Researcher: The starting design is a nanobody against the nucleoid-associated protein GXZ13_02155 from a Synergistaceae bacterium.

Target: MKMDKLLKQAKILQEQMDKMQKELSQKIIIGEAGGGMVKIEMNGNGEALSVSISPEVVNSDDIEMLEDLVLAALKDAILKKEDISNKNINSISQNFGDLPNWI

Nanobody: QVQLVESGGGLVQAGGSLRLSCAASGFTSDVWRMEWYRQAPGKEREGGAKIASAGHGTRYADSVKGRFTISRDNAKNTVYLQMNSLKPEDTAVYYCNVDISIEPGIYQAYWGQGTQVTVSA

Backbone model:
Amino acid sequence: MKMDKLLKQAKILQEQMDKMQKELSQKIIIGEAGGGMVKIEMNGNGEALSVSISPEVVNSDDIEMLEDLVLAALKDAILKKEDISNKNINSISQNFGDLPNWI
Amino acid sequence: QVQLVESGGGLVQAGGSLRLSCAASGFTSDVWRMEWYRQAPGKEREGGAKIASAGHGTRYADSVKGRFTISRDNAKNTVYLQMNSLKPEDTAVYYCNVDISIEPGIYQAYWGQGTQVTVSA
């Protein structure tokens, strides 16, 4: 009886998480560095979609600068993705915070 | 509140031309990308053409490259697909897809209802 209710609550949470993942797949995130000279696009689930590099930062004598800009743009995209994920998780937690007290 | 209105579909003979349009409204924020997708009967939806916010940086699927041209009018938030030299294989429902800003650097994808294009031999 108590186990069956816990399993039902776990299923509801699983369904909410599945809905969140589907909604995240429809979000588009643009990470940038160098004032937009490098841009990385990913979706809300972290799938990389495209990379855009301005010719101005392509210099065979300073590849380290390009590598630094690519890494910075990627970090920017990941931070934005994590921020969206955390907001969605917090929304799910608050919805379940109104459930009957079983503890 | 976001509305996508597609038009310009119909029946056309092989070798003919059609121009699709998709007008996006009901928002005040930036549009990142506008795309056309198509879905033939019994097949999965596929991307055919896309264009970035500045009206350049277009990409086309190999099957339509050289025959289709995507363009946009940013003042009207409208994307166009000029389809030339149409083939029976181009028969599909064509969908407009638009990415609209919801936060800085973050966009939400929206889809139109689709417009039927039928190309007869």

How does it sit?

Modeller: Every structure and outcome here is computed, and none is measured. Numbering runs sequentially along each chain, without an antibody scheme.

The binder's CDR3 lies along a target strand, with backbone hydrogen bonds from G105, Y107 and A109 to the target's I30, I28 and Q26, respectively. Binder I106 rests against the target's helical K80 and I84, while I102 and Q108 meet target K27. Binder E103 forms a salt bridge with target K87 but lies near the like-charged D83. In CDR1, W32 covers target I30, and R33 pairs with target E41.

Each step alters the binder and is compared with the running best, initially this design. Only improvements carry forward.

Researcher: Do Y107E and A109T, in CDR3, help or hurt?

Modeller: They hurt badly, in the prediction. Y107 lays its ring on target I30, and A109 nestles against target Q26. Glutamate puts charge by a hydrophobic patch and threonine adds bulk. The variant has no reliable placement, so its contacts are unknown and these explanations are inferences.

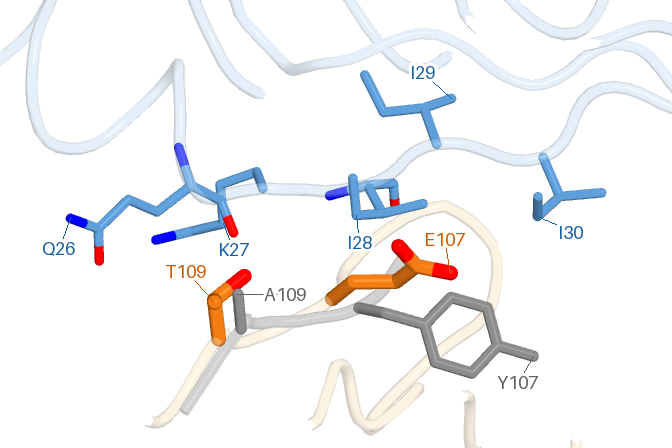
Y107E and A109T overlaid on the earlier pose near target Q26 to I30, with old side chains gray, new ones orange and target residues blue. Only one of the repeated predictions is pictured each time, with dashes for its possible hydrogen bonds; the description keeps to bonds found in a majority of the models.

Researcher: Do I106V and Y107S reduce affinity for the target?

Modeller: Yes, predicted affinity falls sharply, and the pose becomes uncertain. Both side chains shrink, which probably leaves less nonpolar surface against target K80, I84 and I30.

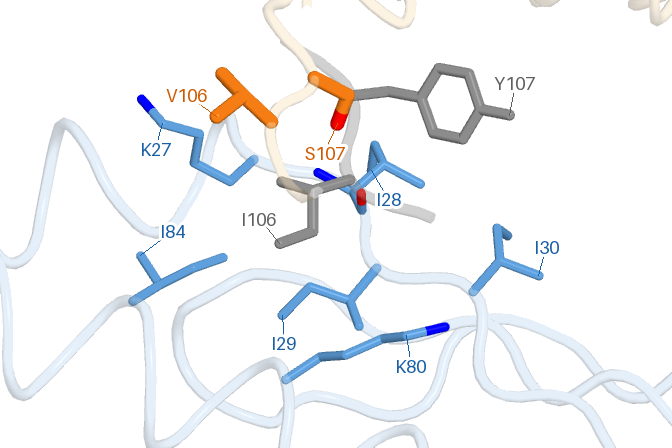
I106V and Y107S on the earlier pose, with target I30, K80 and I84.

Researcher: Are P104G and G105V likely to harm binding?

Modeller: Yes, severe harm is expected, with no dependable pose. P104 only grazes target K80, but may stiffen the loop. Valine could crowd the spot where G105 bonds to the backbone of target I30.

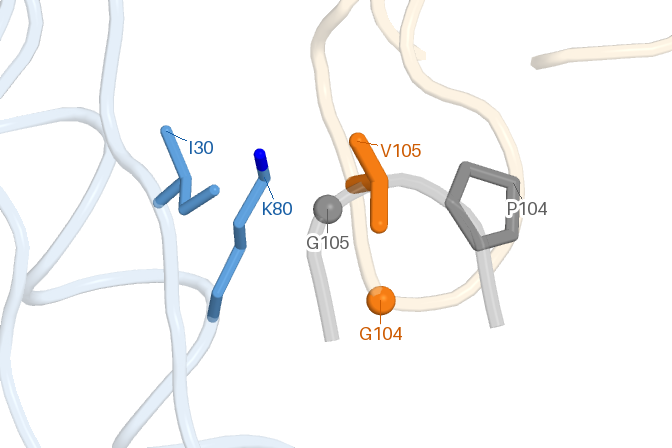
P104G and G105V with target I30 and K80.

Researcher: Does Y107W with A109T help or hurt?

Modeller: It hurts greatly, and the model cannot settle on a placement. Tryptophan keeps an aromatic ring for target I30 but may be too large. A109T is present again, so it could equally be responsible.

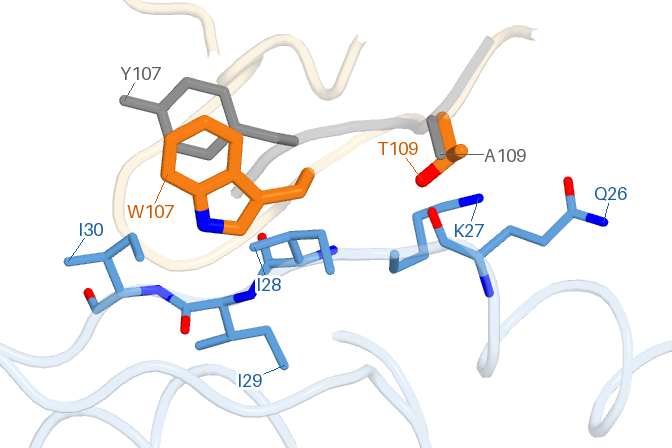
Y107W and A109T on the earlier pose, beside target Q26 to I30.

Researcher: Do G105P and Y107H lower affinity?

Modeller: Yes, computed affinity drops steeply, and no clear pose emerges. Proline lacks an amide hydrogen and restricts the backbone, which could disrupt pairing with target I30. Histidine offers that isoleucine a smaller, more polar ring.

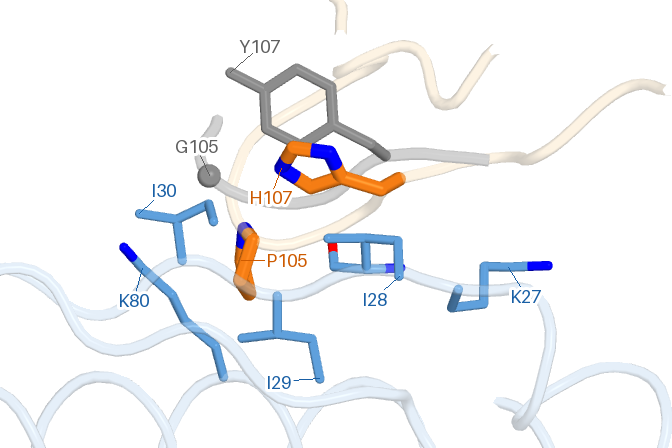
G105P and Y107H on the earlier pose, with target I28, I30 and K80.

Researcher: Are S101D and P104E likely to be harmful?

Modeller: Yes, the prediction is worse, and the placement doubtful. These CDR3 positions hardly engage the target: S101 has no lasting contact, and P104 just brushes target K80. The pair adds negative charge, but contacts don't explain the loss.

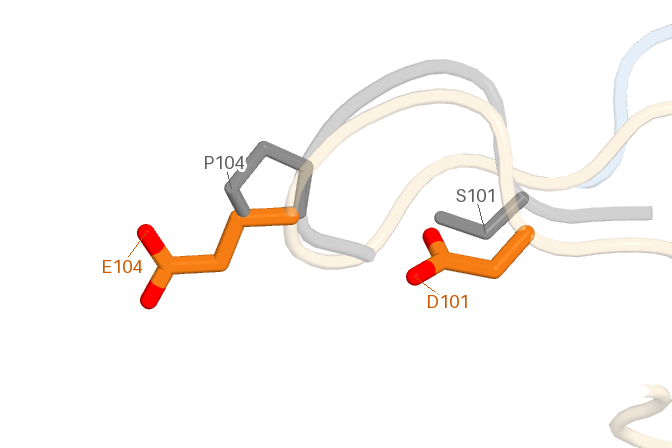
S101D and P104E, with no target residue close enough to draw.

Researcher: Do I102V and G105L help or hurt?

Modeller: They are predicted to hurt a lot, leaving the pose unresolved. Valine trims the side chain lying against target K27. Leucine adds bulk where glycine meets the backbone of target I30, perhaps forcing the strands apart.

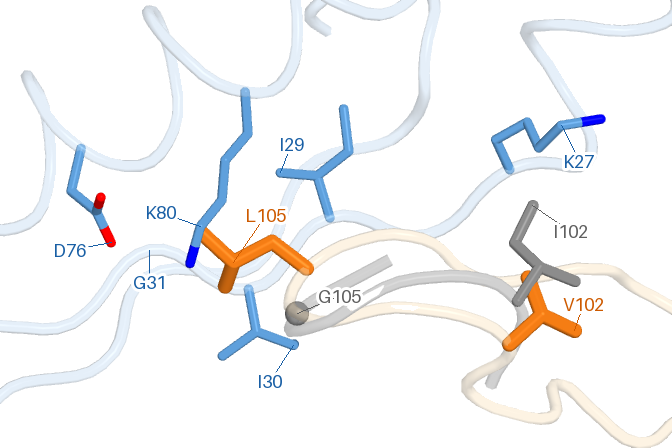
I102V and G105L on the earlier pose, with target K27, I30 and K80.

Researcher: Do I106L and Y107R weaken binding?

Modeller: Yes, modelled binding is much weaker, without a trustworthy pose. Leucine branches differently from isoleucine and may fit target K80 and I84 less well. Arginine replaces the ring over target I30 with a flexible, charged chain.

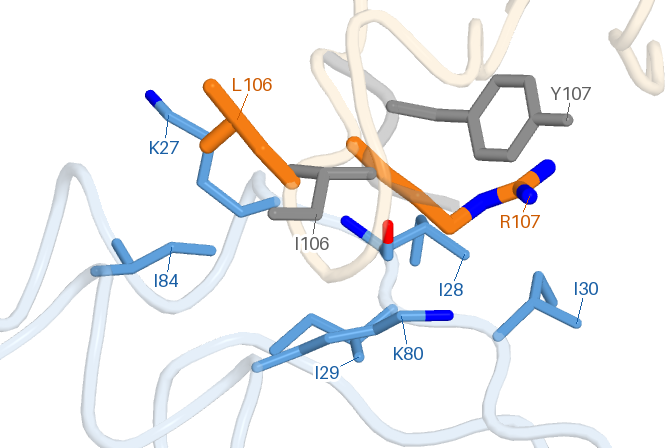
I106L and Y107R on the earlier pose, with target I30, K80 and I84.

Researcher: Is harm likely from G105Y and I106P?

Modeller: Yes, the predicted loss is large, and the placement unclear. Tyrosine may find no room beside target I30. Proline could kink the paired segment while giving up isoleucine's reach toward target K80 and I84.

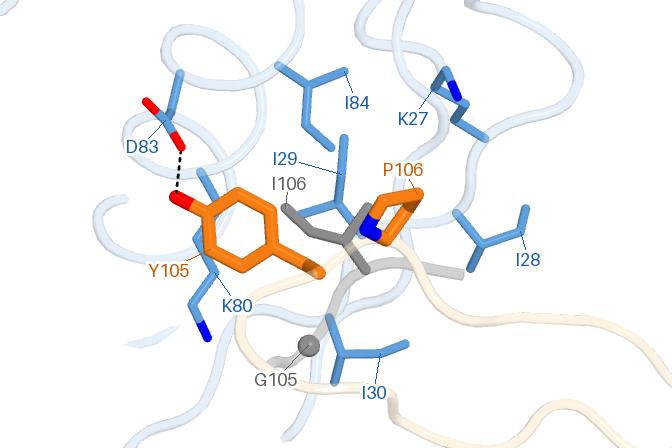
G105Y and I106P with target I30, K80 and I84.

Researcher: Do Y107L and Q108E help or hurt?

Modeller: They hurt heavily in the prediction, with no firm pose. Q108 lies along target K27 and hydrogen-bonds to it. Glutamate could in principle form a salt bridge there, and leucine stays hydrophobic for target I30, yet plausible chemistry is not enough for this pair.

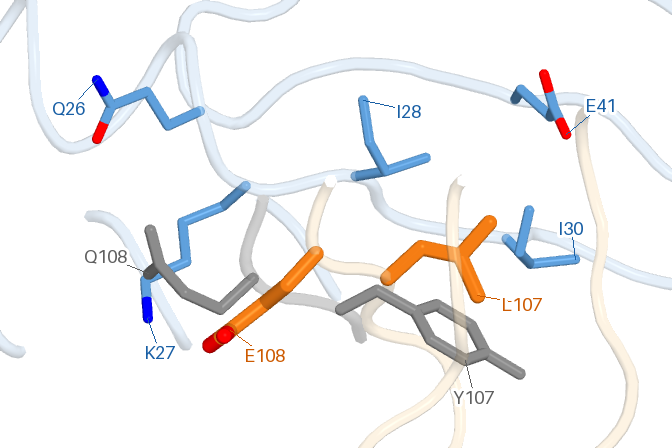
Y107L and Q108E with target K27, I28 and I30.

Researcher: Do I106Q and Y107W reduce affinity?

Modeller: Yes, a major drop is predicted, and the binder's position is uncertain. Glutamine brings a polar amide toward target I84. Tryptophan over target I30 has now fared poorly with different partners, which casts suspicion on it without isolating it.

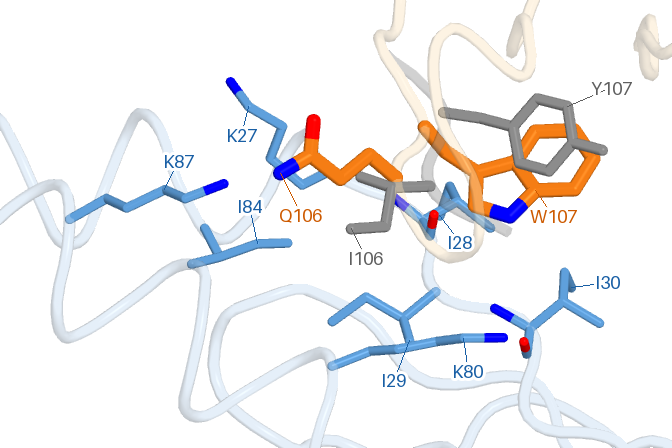
I106Q and Y107W on the earlier pose, with target I30, K80 and I84.

Researcher: Are I102D and E103D, both in CDR3, likely to be harmful?

Modeller: Yes, likely harmful, with no secure pose. Aspartate at 102 removes a hydrophobic partner for the long stem of target K27. At 103 it keeps the charge but may fall short of target K87.

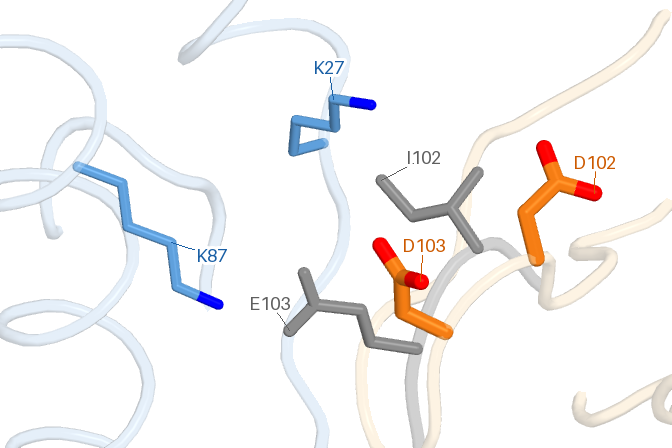
I102D and E103D with target K27 and K87.

Researcher: Do I106Y and Y107D help or hurt?

Modeller: They hurt severely, by prediction, and no convincing placement appears. Tyrosine may overfill the space at target K80 and I84, while aspartate offers target I30 charge instead of a ring.

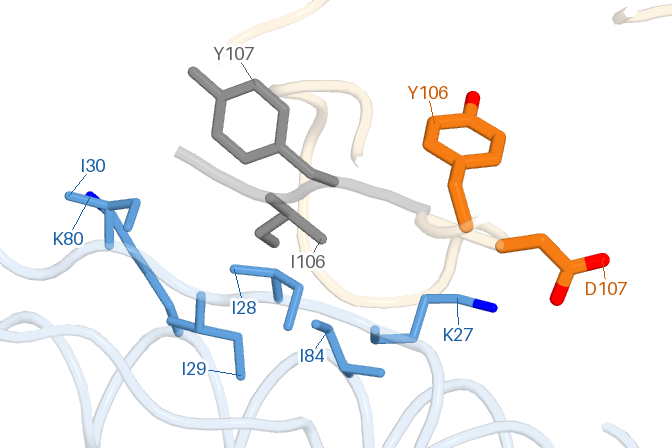
I106Y and Y107D on the earlier pose, with target I30, K80 and I84.

Researcher: Does E103D with I106Y reduce affinity?

Modeller: Yes, predicted affinity decreases, and the pose is again unreliable. The loss is milder than with I106Y and Y107D, consistent with Y107 mattering. Still, the salt bridge to target K87 and the fit against I84 could both suffer.

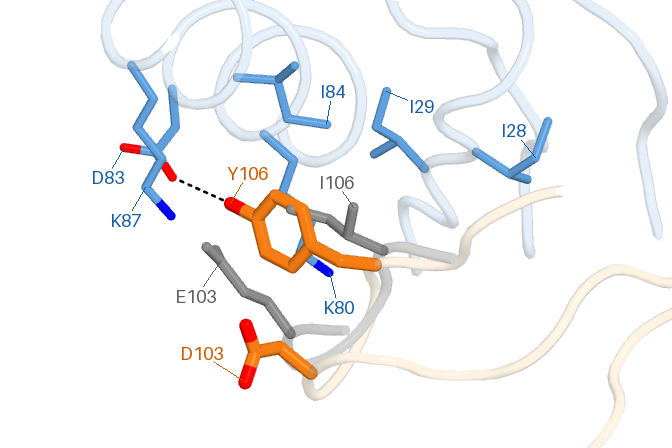
E103D and I106Y with target K80, D83, I84 and K87.

Researcher: Are I102L and P104E likely to harm binding?

Modeller: No, they are predicted to be beneficial, and this becomes the running best. Leucine keeps isoleucine's contact with target K27. Position 104 trades a glancing touch on target K80 for proximity to the like-charged target E32, hardly an obvious advantage. Leucine's shape or a freer backbone might help, but the contacts don't show why.

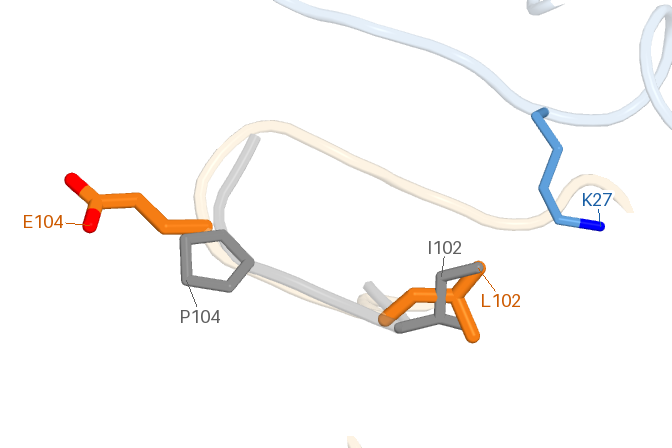
I102L and P104E with target K27.

Researcher: On that new design, do S29G in CDR1 and S101D help or hurt?

Modeller: They hurt badly in the model, which loses any definite pose. Neither serine touches the target consistently, so contacts give no explanation. Glycine might loosen CDR1.

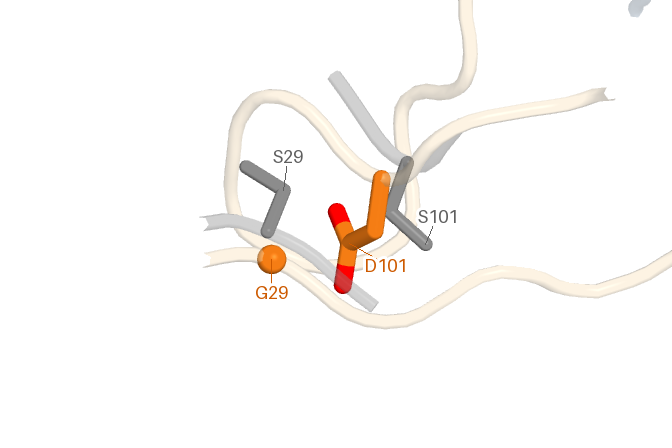
S29G and S101D on the earlier pose, with no target residue near enough to draw.

Researcher: Do G105Y and I106V lower affinity?

Modeller: Yes, expected affinity plunges, with the placement in doubt. Valine offers less surface to target K80 and I84. As with every replacement for G105, added bulk may obstruct the backbone bond to target I30.

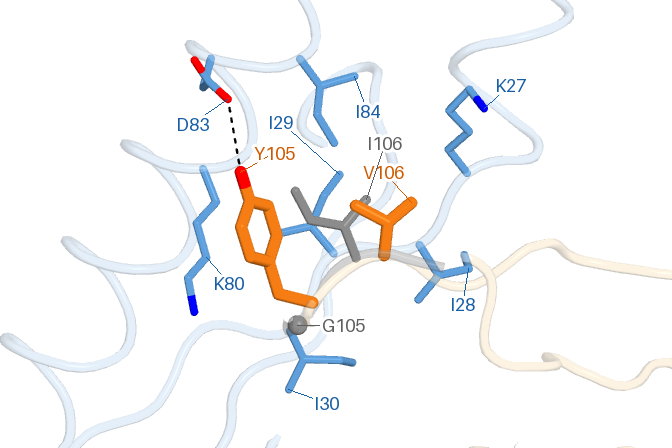
G105Y and I106V with target I30, K80 and I84.

Researcher: Are E104F and Y107L likely to be harmful?

Modeller: Yes, very harmful in the prediction, with no well-defined pose. Phenylalanine removes the charge near target E32. However, Y107 spans target I28 and I30 in the running best, and leucine may not replace that broad, flat surface.

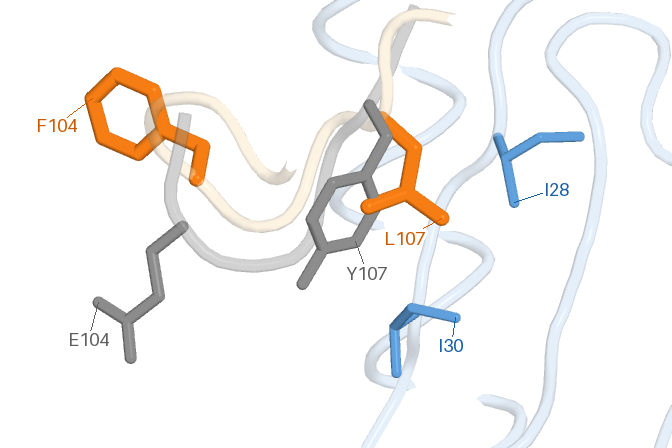
E104F and Y107L with target I28 and I30.

Researcher: Do A49E, in the framework, and S101D help or hurt?

Modeller: They help greatly, by prediction, and both carry forward. The pose shifts, although neither position holds a stable target contact before or after, so the effect is presumably indirect. S101D also appears in poorer variants, and A49E is never tried alone, so the credit belongs to the pair.

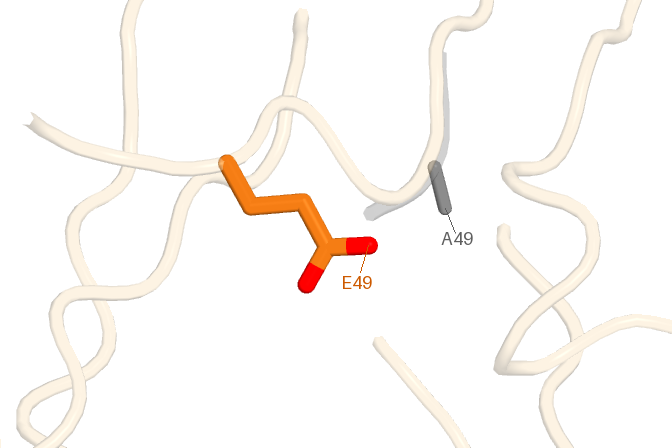
A49E with the old binder overlaid on the new pose, and no target residue near enough to draw.

Researcher: Which design is best overall?

Modeller: The one carrying A49E, S101D, I102L and P104E, predicted to be far better than the start.

Final nanobody: QVQLVESGGGLVQAGGSLRLSCAASGFTSDVWRMEWYRQAPGKEREGGEKIASAGHGTRYADSVKGRFTISRDNAKNTVYLQMNSLKPEDTAVYYCNVDIDLEEGIYQAYWGQGTQVTVSA

Its interface is modelled with confidence and keeps the strand pairing and CDR1 contacts. Compared with the start, the binder's L102 and E103 gain contact with target I89, and E103 no longer bridges to target K87. Binder Q108 adds a bond to the backbone of target Q26.

The framework also joins in. The binder's Y37, Q39, Y95 and W111 gather around the target's W102. Binder Y95 also touches target P100, while W111 meets target I103 and hydrogen-bonds to target Q26.

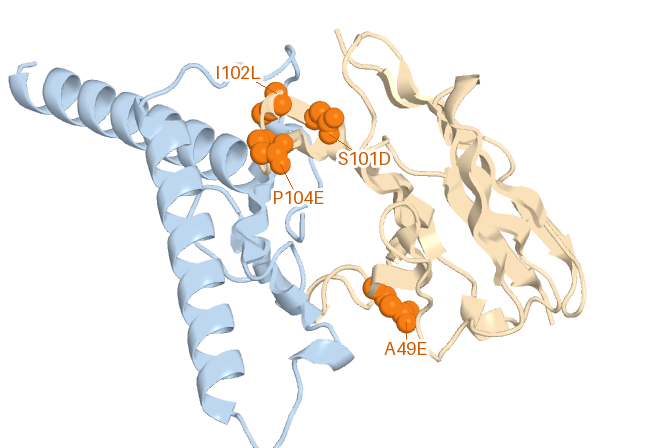
The final complex, with the target pale blue, the binder pale orange and side chains that differ from the start as orange spheres.

Researcher: So what does this target want from a binder?

Modeller: The predictions favor a CDR3 that pairs with the target's backbone from Q26 to I30. That means glycine at binder position 105, isoleucine at 106 against target K80 and I84, tyrosine at 107 over target I28 and I30, glutamine at 108 for target K27, and a small alanine at 109.

Around that core, they favor leucine at 102 against target K27 and I89, W32 on target I30, R33 opposite target E41, and a largely aromatic framework surface for the target's W102. Acidic residues at 49, 101 and 104 suit the best combination, with no sign that they help singly.

Avoid bulk at 105, proline in the paired segment, and reshaping 106 or 107. Every variant altering positions 105 to 109 is predicted to be much worse, except one that is still plainly worse, though paired substitutions leave each residue's share uncertain.